Researcher: The binder covers a stretch of helix and several nearby loops on PtsN, a putative PTS IIA-like nitrogen-regulatory protein from Leptonema.

The target sequence is: MNLKDIIPADRIFHYSESPADKYALLEDLMDRTLAGTAFVNKREKILEALLDRERSMSTGIGSGIAIPHCSTQHIEGMLASIAILNEKLPFEAVDDRPVGIVVLLLLSRNDFDRHIKTLAAIARAFNQENLRDAVAATTTADEVVALFEKLG

The starting design, a 72-residue minibinder, is: QSLFDLMFGRLRRFRRRRRINPDDFDFFADEIIVEYRQRDDGDDDDDRDDAFEVLQLFFQFLMQFQEELQQQ

A model of the two together, with the target as the first chain:
Amino acid sequence: MNLKDIIPADRIFHYSESPADKYALLEDLMDRTLAGTAFVNKREKILEALLDRERSMSTGIGSGIAIPHCSTQHIEGMLASIAILNEKLPFEAVDDRPVGIVVLLLLSRNDFDRHIKTLAAIARAFNQENLRDAVAATTTADEVVALFEKLG
Amino acid sequence: QSLFDLMFGRLRRFRRRRRINPDDFDFFADEIIVEYRQRDDGDDDDDRDDAFEVLQLFFQFLMQFQEELQQQ
């Protein structure tokens, strides 16, 4: 599974300034991810599911990485995006370090095999310190895509 | 025995034999999928709550796996 096929260039967002907190970030990132899709008609339901999931247990897995996600009937298939933050945000991560790379997953209620494998692939990729450092140093979406292609 | 007790027990036994690494994420993802499918008889269309629960529990397992990677 190649991250470039999961996170296309038009869902890679560099944030010069971070929103006020992780919940404001999740709302903004989700809206950018849904833009241009038919799922925008269910925006409020999807946002509710996403925020409820993050409130139940932080998705900050450590080393500056978070993988916020939700499973909802209002998504068909899978939508993924990434936010790369100049200003790291508190995320209540397991290692108490602030987060600078946020991978959002909006998942259908079916095909959970694929969803499990996708979460594993993202966590595996970002366990590599060289990838985390390289992604954090990018300024354009195309640079991130090139990094994902090298994993490949 | 619950699915999650089974999977955590497998992680502990695995770790006694060798160091874990990030590639083992894929192995344990496959293990959870197989165990869930074997316990689900597959005849019932009502999988909404089960799939949601399995996704959440897999993420909890992933968090514990991350913590054990950092400790070794």

Modeller: The binder meets that surface with its second and third helices. All structures and binding changes here are computed predictions, not measurements. Each step makes one replacement in the working design, the best so far, and is judged against it.

Researcher: How does predicted affinity change with D30Y?

Modeller: It falls sharply. Asp30, on binder helix 2, forms a salt bridge with target Lys117. With tyrosine there, the binder cannot be placed reliably, so the new contacts are unknown. Losing the negative charge, adding a bulky ring, or both could be responsible.

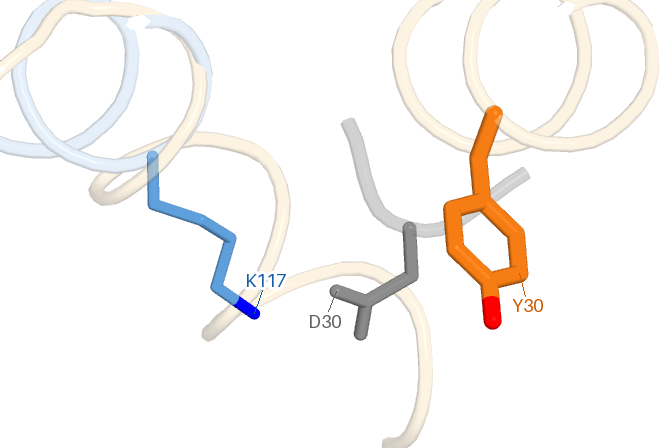
D30Y beside target Lys117, with the variant overlaid on the earlier pose, the old side chain in gray, the new one in orange and the target residue in blue. Each close-up shows one of several predicted models, with close polar atoms joined by dashes; the text follows the consensus of the predictions, so the two can differ.

Researcher: What does Q60E do to the strength of the complex?

Modeller: Nothing notable is predicted. Gln60, on binder helix 3, rests against target Met57, as does the similarly shaped glutamate, whose charge finds no partner. Binder Leu62 gains contact with target Leu119, but the working design stays as it is.

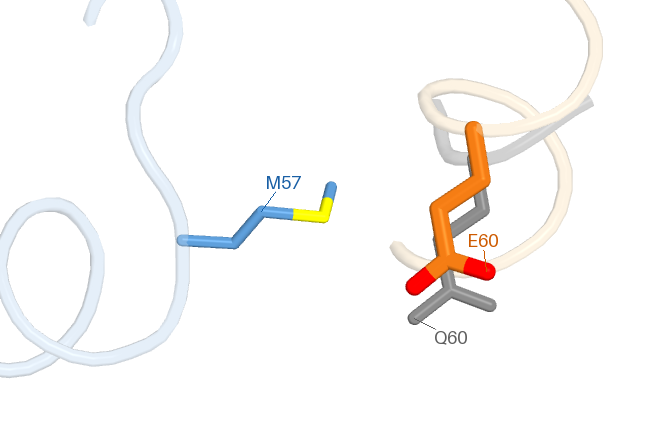
Q60E beside target Met57.

Researcher: Is binding up, down or flat after F25Y?

Modeller: Up, in the prediction. Phe25, on binder helix 2, lies against target Ala123. Tyrosine keeps that contact and also reaches target Arg124, so a ring with a polar tip may suit this border between nonpolar and charged surface. Nearby contacts rearrange: binder Phe58 moves from target Leu119 to Ala120, binder Leu62 picks up Leu119, and binder Pro22 leaves target Arg124 and Asn127. F25Y is carried forward.

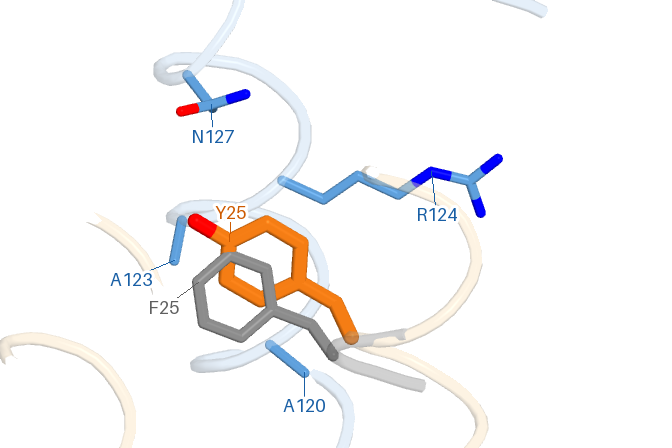
F25Y with target Ala120, Ala123, Arg124 and Asn127.

Researcher: Does A29L tend to improve or spoil binding?

Modeller: It is predicted to spoil it badly. Ala29, on binder helix 2, only grazes target Ile116, Lys117 and Ala120, and the leucine variant has no dependable bound arrangement. Leucine's shape may fit poorly there, though there are no contacts to confirm it.

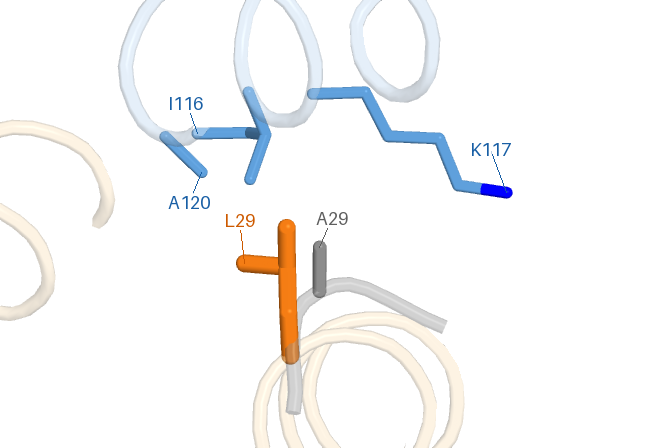
A29L with target Ile116, Lys117 and Ala120.

Researcher: Is binding better after Y36M, or not?

Modeller: No, it is predicted to be worse. Both side chains reach target Phe112 from binder helix 2, but a flexible methionine probably matches that ring less well than another aromatic does. A new hydrogen bond from binder Gln56 to target Ser56 does not make up the difference.

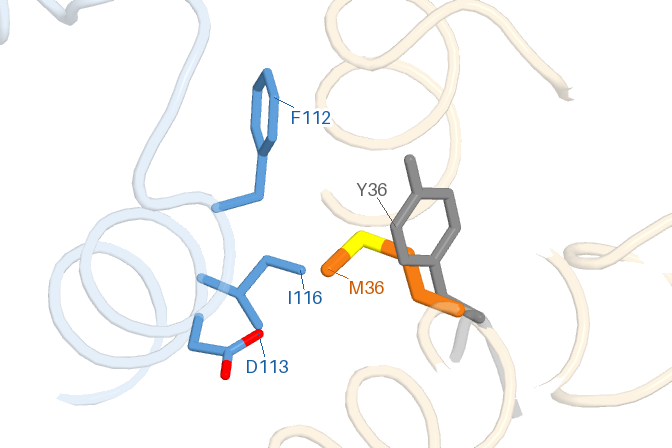
Y36M with target Phe112, Asp113 and Ile116.

Researcher: Suppose I33V is introduced. Is binding predicted to drop?

Modeller: Yes, it is predicted to drop. Ile33, on binder helix 2, sits against target Asp113, Ile116 and Lys117. Valine, one carbon smaller, keeps the first two but loses Lys117, which suggests that isoleucine's extra reach is useful.

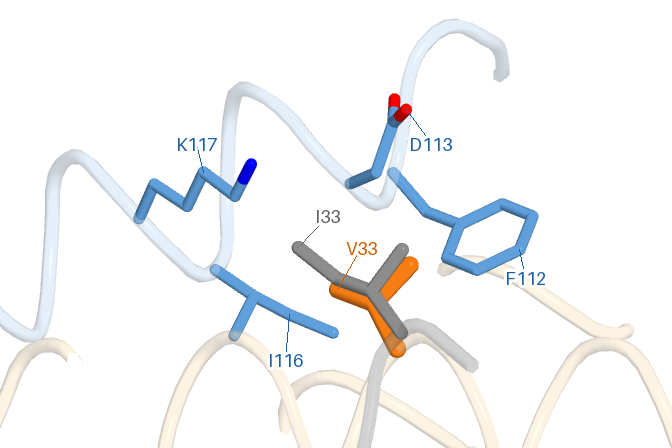
I33V with target Phe112, Asp113, Ile116 and Lys117.

Researcher: Describe the change in predicted affinity with Q60I.

Modeller: Predicted affinity holds steady. The binder shifts, and its residue 60 trades target Met57 for the nonpolar Ile61 and Val94. Binder Asp45 gains a salt bridge with target Arg109, among other additions, while some packing against target Ser71, Phe112 and His115 is lost. Gains and losses may cancel, and the replacement is not kept.

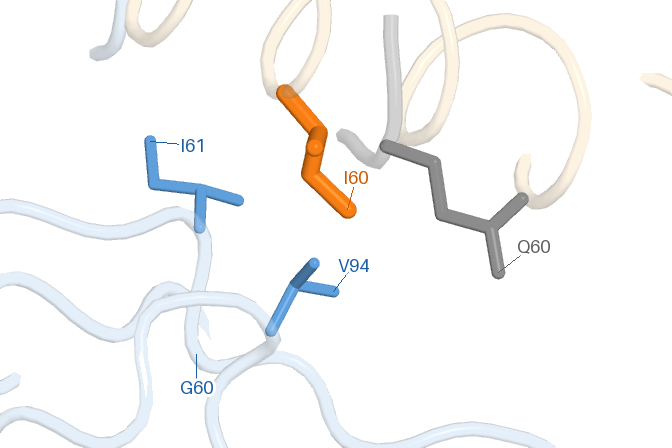
Q60I with target Gly60, Ile61 and Val94, the old binder overlaid on the new pose.

Researcher: What does L62F do to the strength of the complex?

Modeller: It strengthens the modelled complex greatly. Leu62, on binder helix 3, touches target Leu119, whereas phenylalanine lies against target Asn127 in a shifted pose. Binder Asp26 and Asp45 gain salt bridges with target Lys117 and Arg109 respectively, and binder Pro22 regains target Arg124. Some packing against target Ser71, Phe112 and His115 goes. The larger ring may help by reseating the binder, although Q60I produces many of the same changes without benefit. L62F joins the working design.

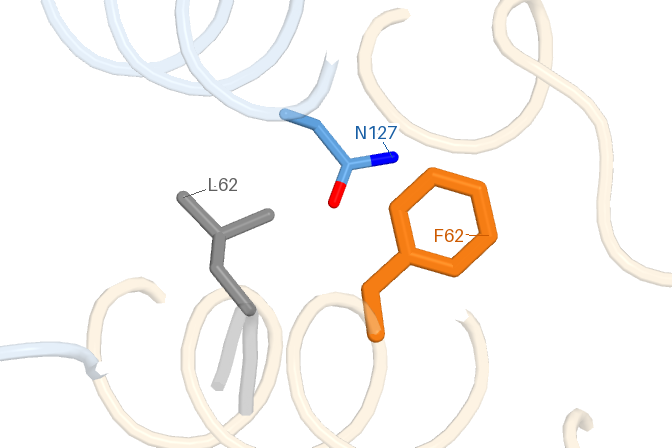
L62F beside target Asn127, the old binder overlaid on the new pose.

Researcher: Up, down or flat after L55F?

Modeller: Predicted binding is far down. Leu55, on binder helix 3, nestles against target Ile116 and Leu119. Phenylalanine leaves Ile116 and covers target Leu119, Ala120 and Ala123, while binder Phe59 loses Leu119 and Ala120. The new ring seems to crowd its neighbor out of place.

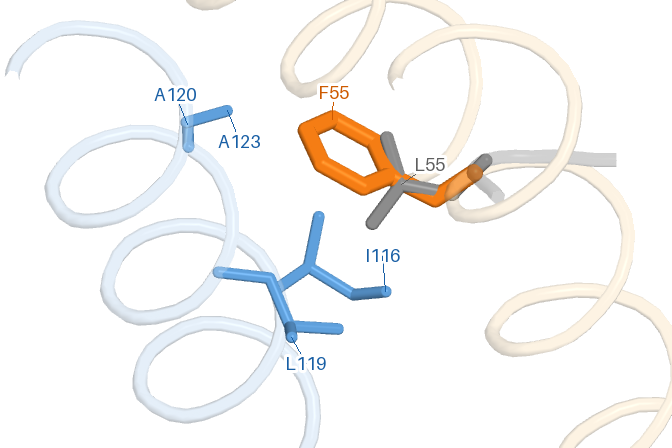
L55F with target Ile116, Leu119, Ala120 and Ala123.

Researcher: Would Y36R improve binding or spoil it?

Modeller: It is expected to spoil it. Arginine still reaches target Phe112, as tyrosine does, and elsewhere binder Glu67 comes close to the likewise negative target Asp95. Since methionine also keeps the Phe112 contact yet fares worse, an aromatic ring is plausibly the better partner.

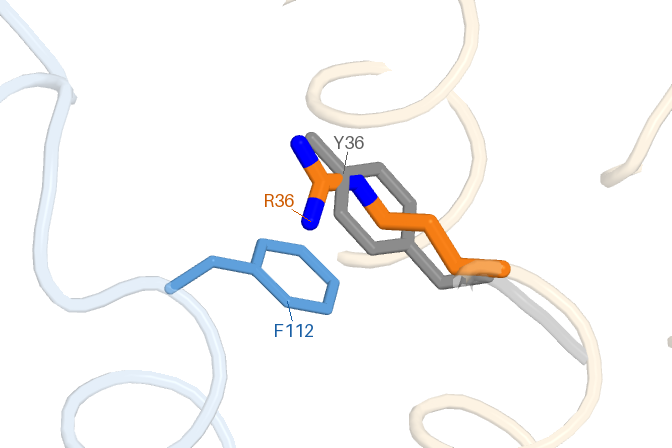
Y36R beside target Phe112.

Researcher: Is binding better with Q60V, or not?

Modeller: No, it is predicted to be much worse. In the current pose, binder Gln60 already touches target Ile61 and Val94, and valine does the same, so the contacts do not explain the loss. The neutral results for glutamate and isoleucine come from designs without L62F and may not carry over.

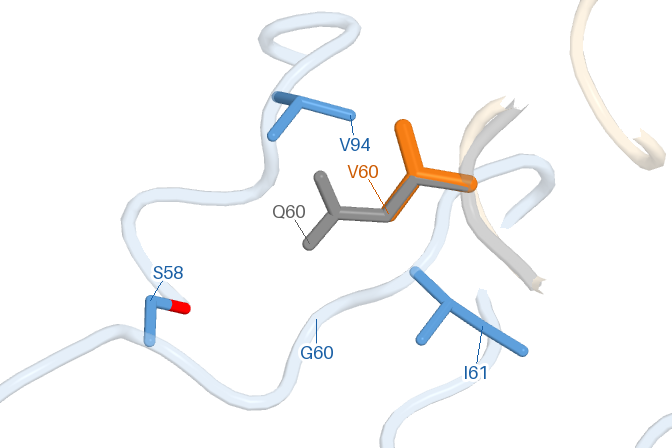
Q60V with target Ser58, Gly60, Ile61 and Val94.

Researcher: If R48H is introduced, is binding predicted to drop?

Modeller: Yes, steeply. Arg48, on binder helix 3, lies against target Phe112 and Arg109, despite sharing the latter's charge. Histidine keeps Phe112 and hydrogen-bonds to target Ser71, but leaves Arg109. Binder Asp26, Phe59 and Phe62 also lose target Lys117, Ile61 and Asn127 respectively. Arginine's length may support the wider pose enough to outweigh the repulsion.

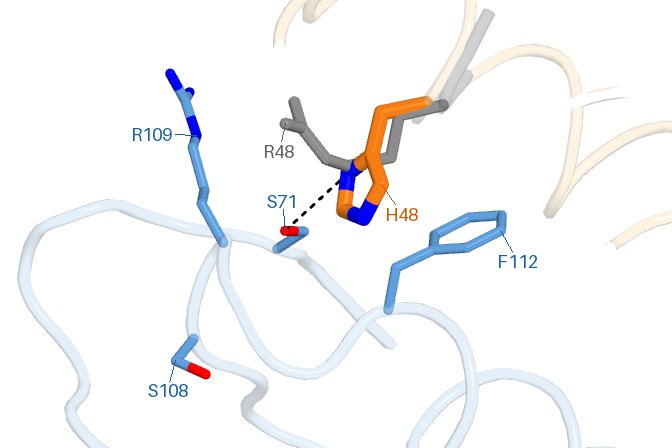
R48H with target Ser71, Ser108, Arg109 and Phe112.

Researcher: How does predicted affinity respond to V34R?

Modeller: It holds steady, and valine stays. Neither side chain at this site on binder helix 2 makes lasting contact with the target, which probably explains the tolerance. Binder Phe62 loses target Asn127 at no evident cost, so that contact alone is unlikely to explain the benefit of L62F.

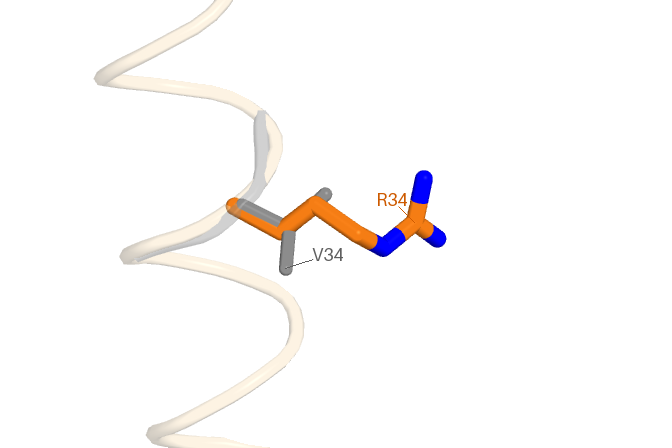
V34R, with no target residue near enough to be drawn.

Researcher: What effect does A51D have on the strength of the complex?

Modeller: It is predicted to weaken it severely. Ala51, on binder helix 3, sits against target Phe112, and the aspartate variant yields no trustworthy placement. A likely reason is the cost of stripping water from a charged group to press it against a nonpolar ring.

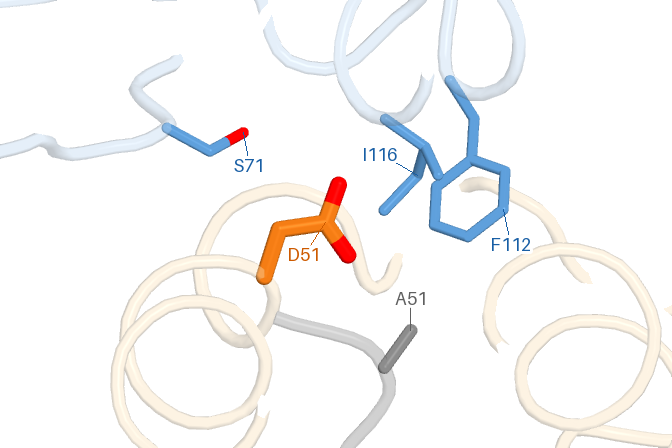
A51D with target Ser71, Phe112 and Ile116, the variant overlaid on the earlier pose.

Researcher: Does binding go up, go down or stay flat with I32V?

Modeller: Far down, by the prediction. Ile32, on binder helix 2, just brushes target Phe112 and Ile116, and valine brushes only Ile116. Binder Asp23 and Asp26 lose their respective salt bridges with target Arg124 and Lys117, and binder Phe62 leaves target Asn127. With so little direct contact, isoleucine may act by bracing the binder's helices.

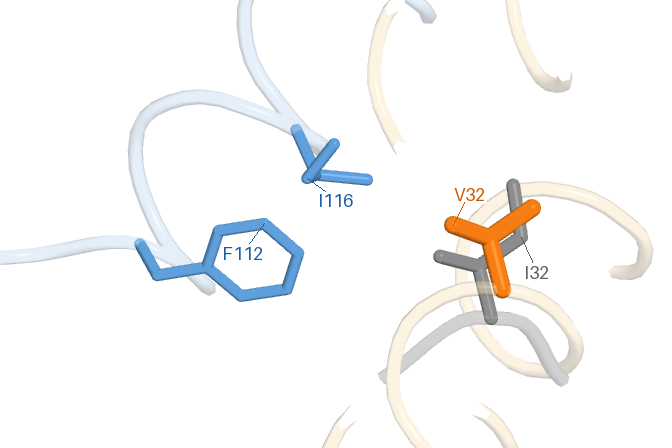
I32V with target Phe112 and Ile116.

Researcher: Does A29I tend to improve binding or spoil it?

Modeller: It seems to do neither in the prediction, so alanine stays. Isoleucine turns a light touch on target Ala120 into firmer packing. Binder Tyr25 moves from target Ala123 to Ala120 and hydrogen-bonds to its backbone, but binder Pro22 and Asp23 lose target Arg124. Size alone therefore cannot explain the A29L result. Side-chain shape or the changed working design may matter.

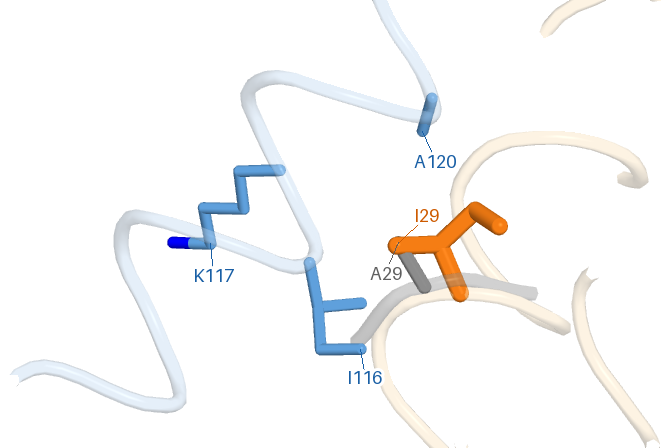
A29I with target Ile116, Lys117 and Ala120.

Researcher: Which design comes out best overall?

Modeller: F25Y/L62F, which is predicted to bind far better than the start and has a confidently modelled interface.

Its sequence is: QSLFDLMFGRLRRFRRRRRINPDDYDFFADEIIVEYRQRDDGDDDDDRDDAFEVLQLFFQFFMQFQEELQQQ

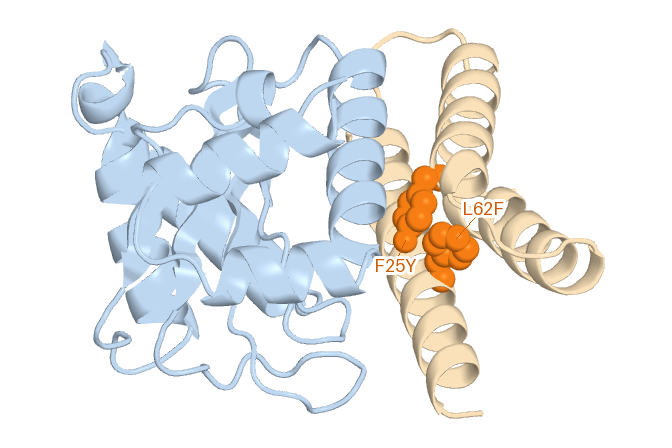
The whole final complex, with the target in pale blue, the binder in pale orange and the F25Y/L62F side chains as orange spheres.

Researcher: What does this target want from a binder?

Modeller: The predictions favor closely fitted nonpolar packing along the target helix from Phe112 to Ala123, bordered by complementary charges. Near target Arg124 and Asn127, they favor tyrosine at binder position 25 and phenylalanine at 62. Around target Phe112, they favor the binder's aromatic Tyr36, long Arg48 and small, uncharged Ala51. Between these ends, they prefer isoleucine at binder positions 32 and 33, and a leucine at 55 that leaves room for Phe59.

In the best model, binder Asp26 and Asp30 pair with target Lys117, binder Asp23 with target Arg124, binder Asp45 with target Arg109, and binder Arg37 with target Asp113. Binder position 34 tolerates arginine, and 29 tolerates isoleucine, though leucine fares badly there in an earlier design. Glutamine is the safest choice at 60.

The predictions argue against shortening the binder's isoleucines at 32 and 33, removing the ring at 36, or placing tyrosine at 30, histidine at 48, aspartate at 51, phenylalanine at 55 or valine at 60.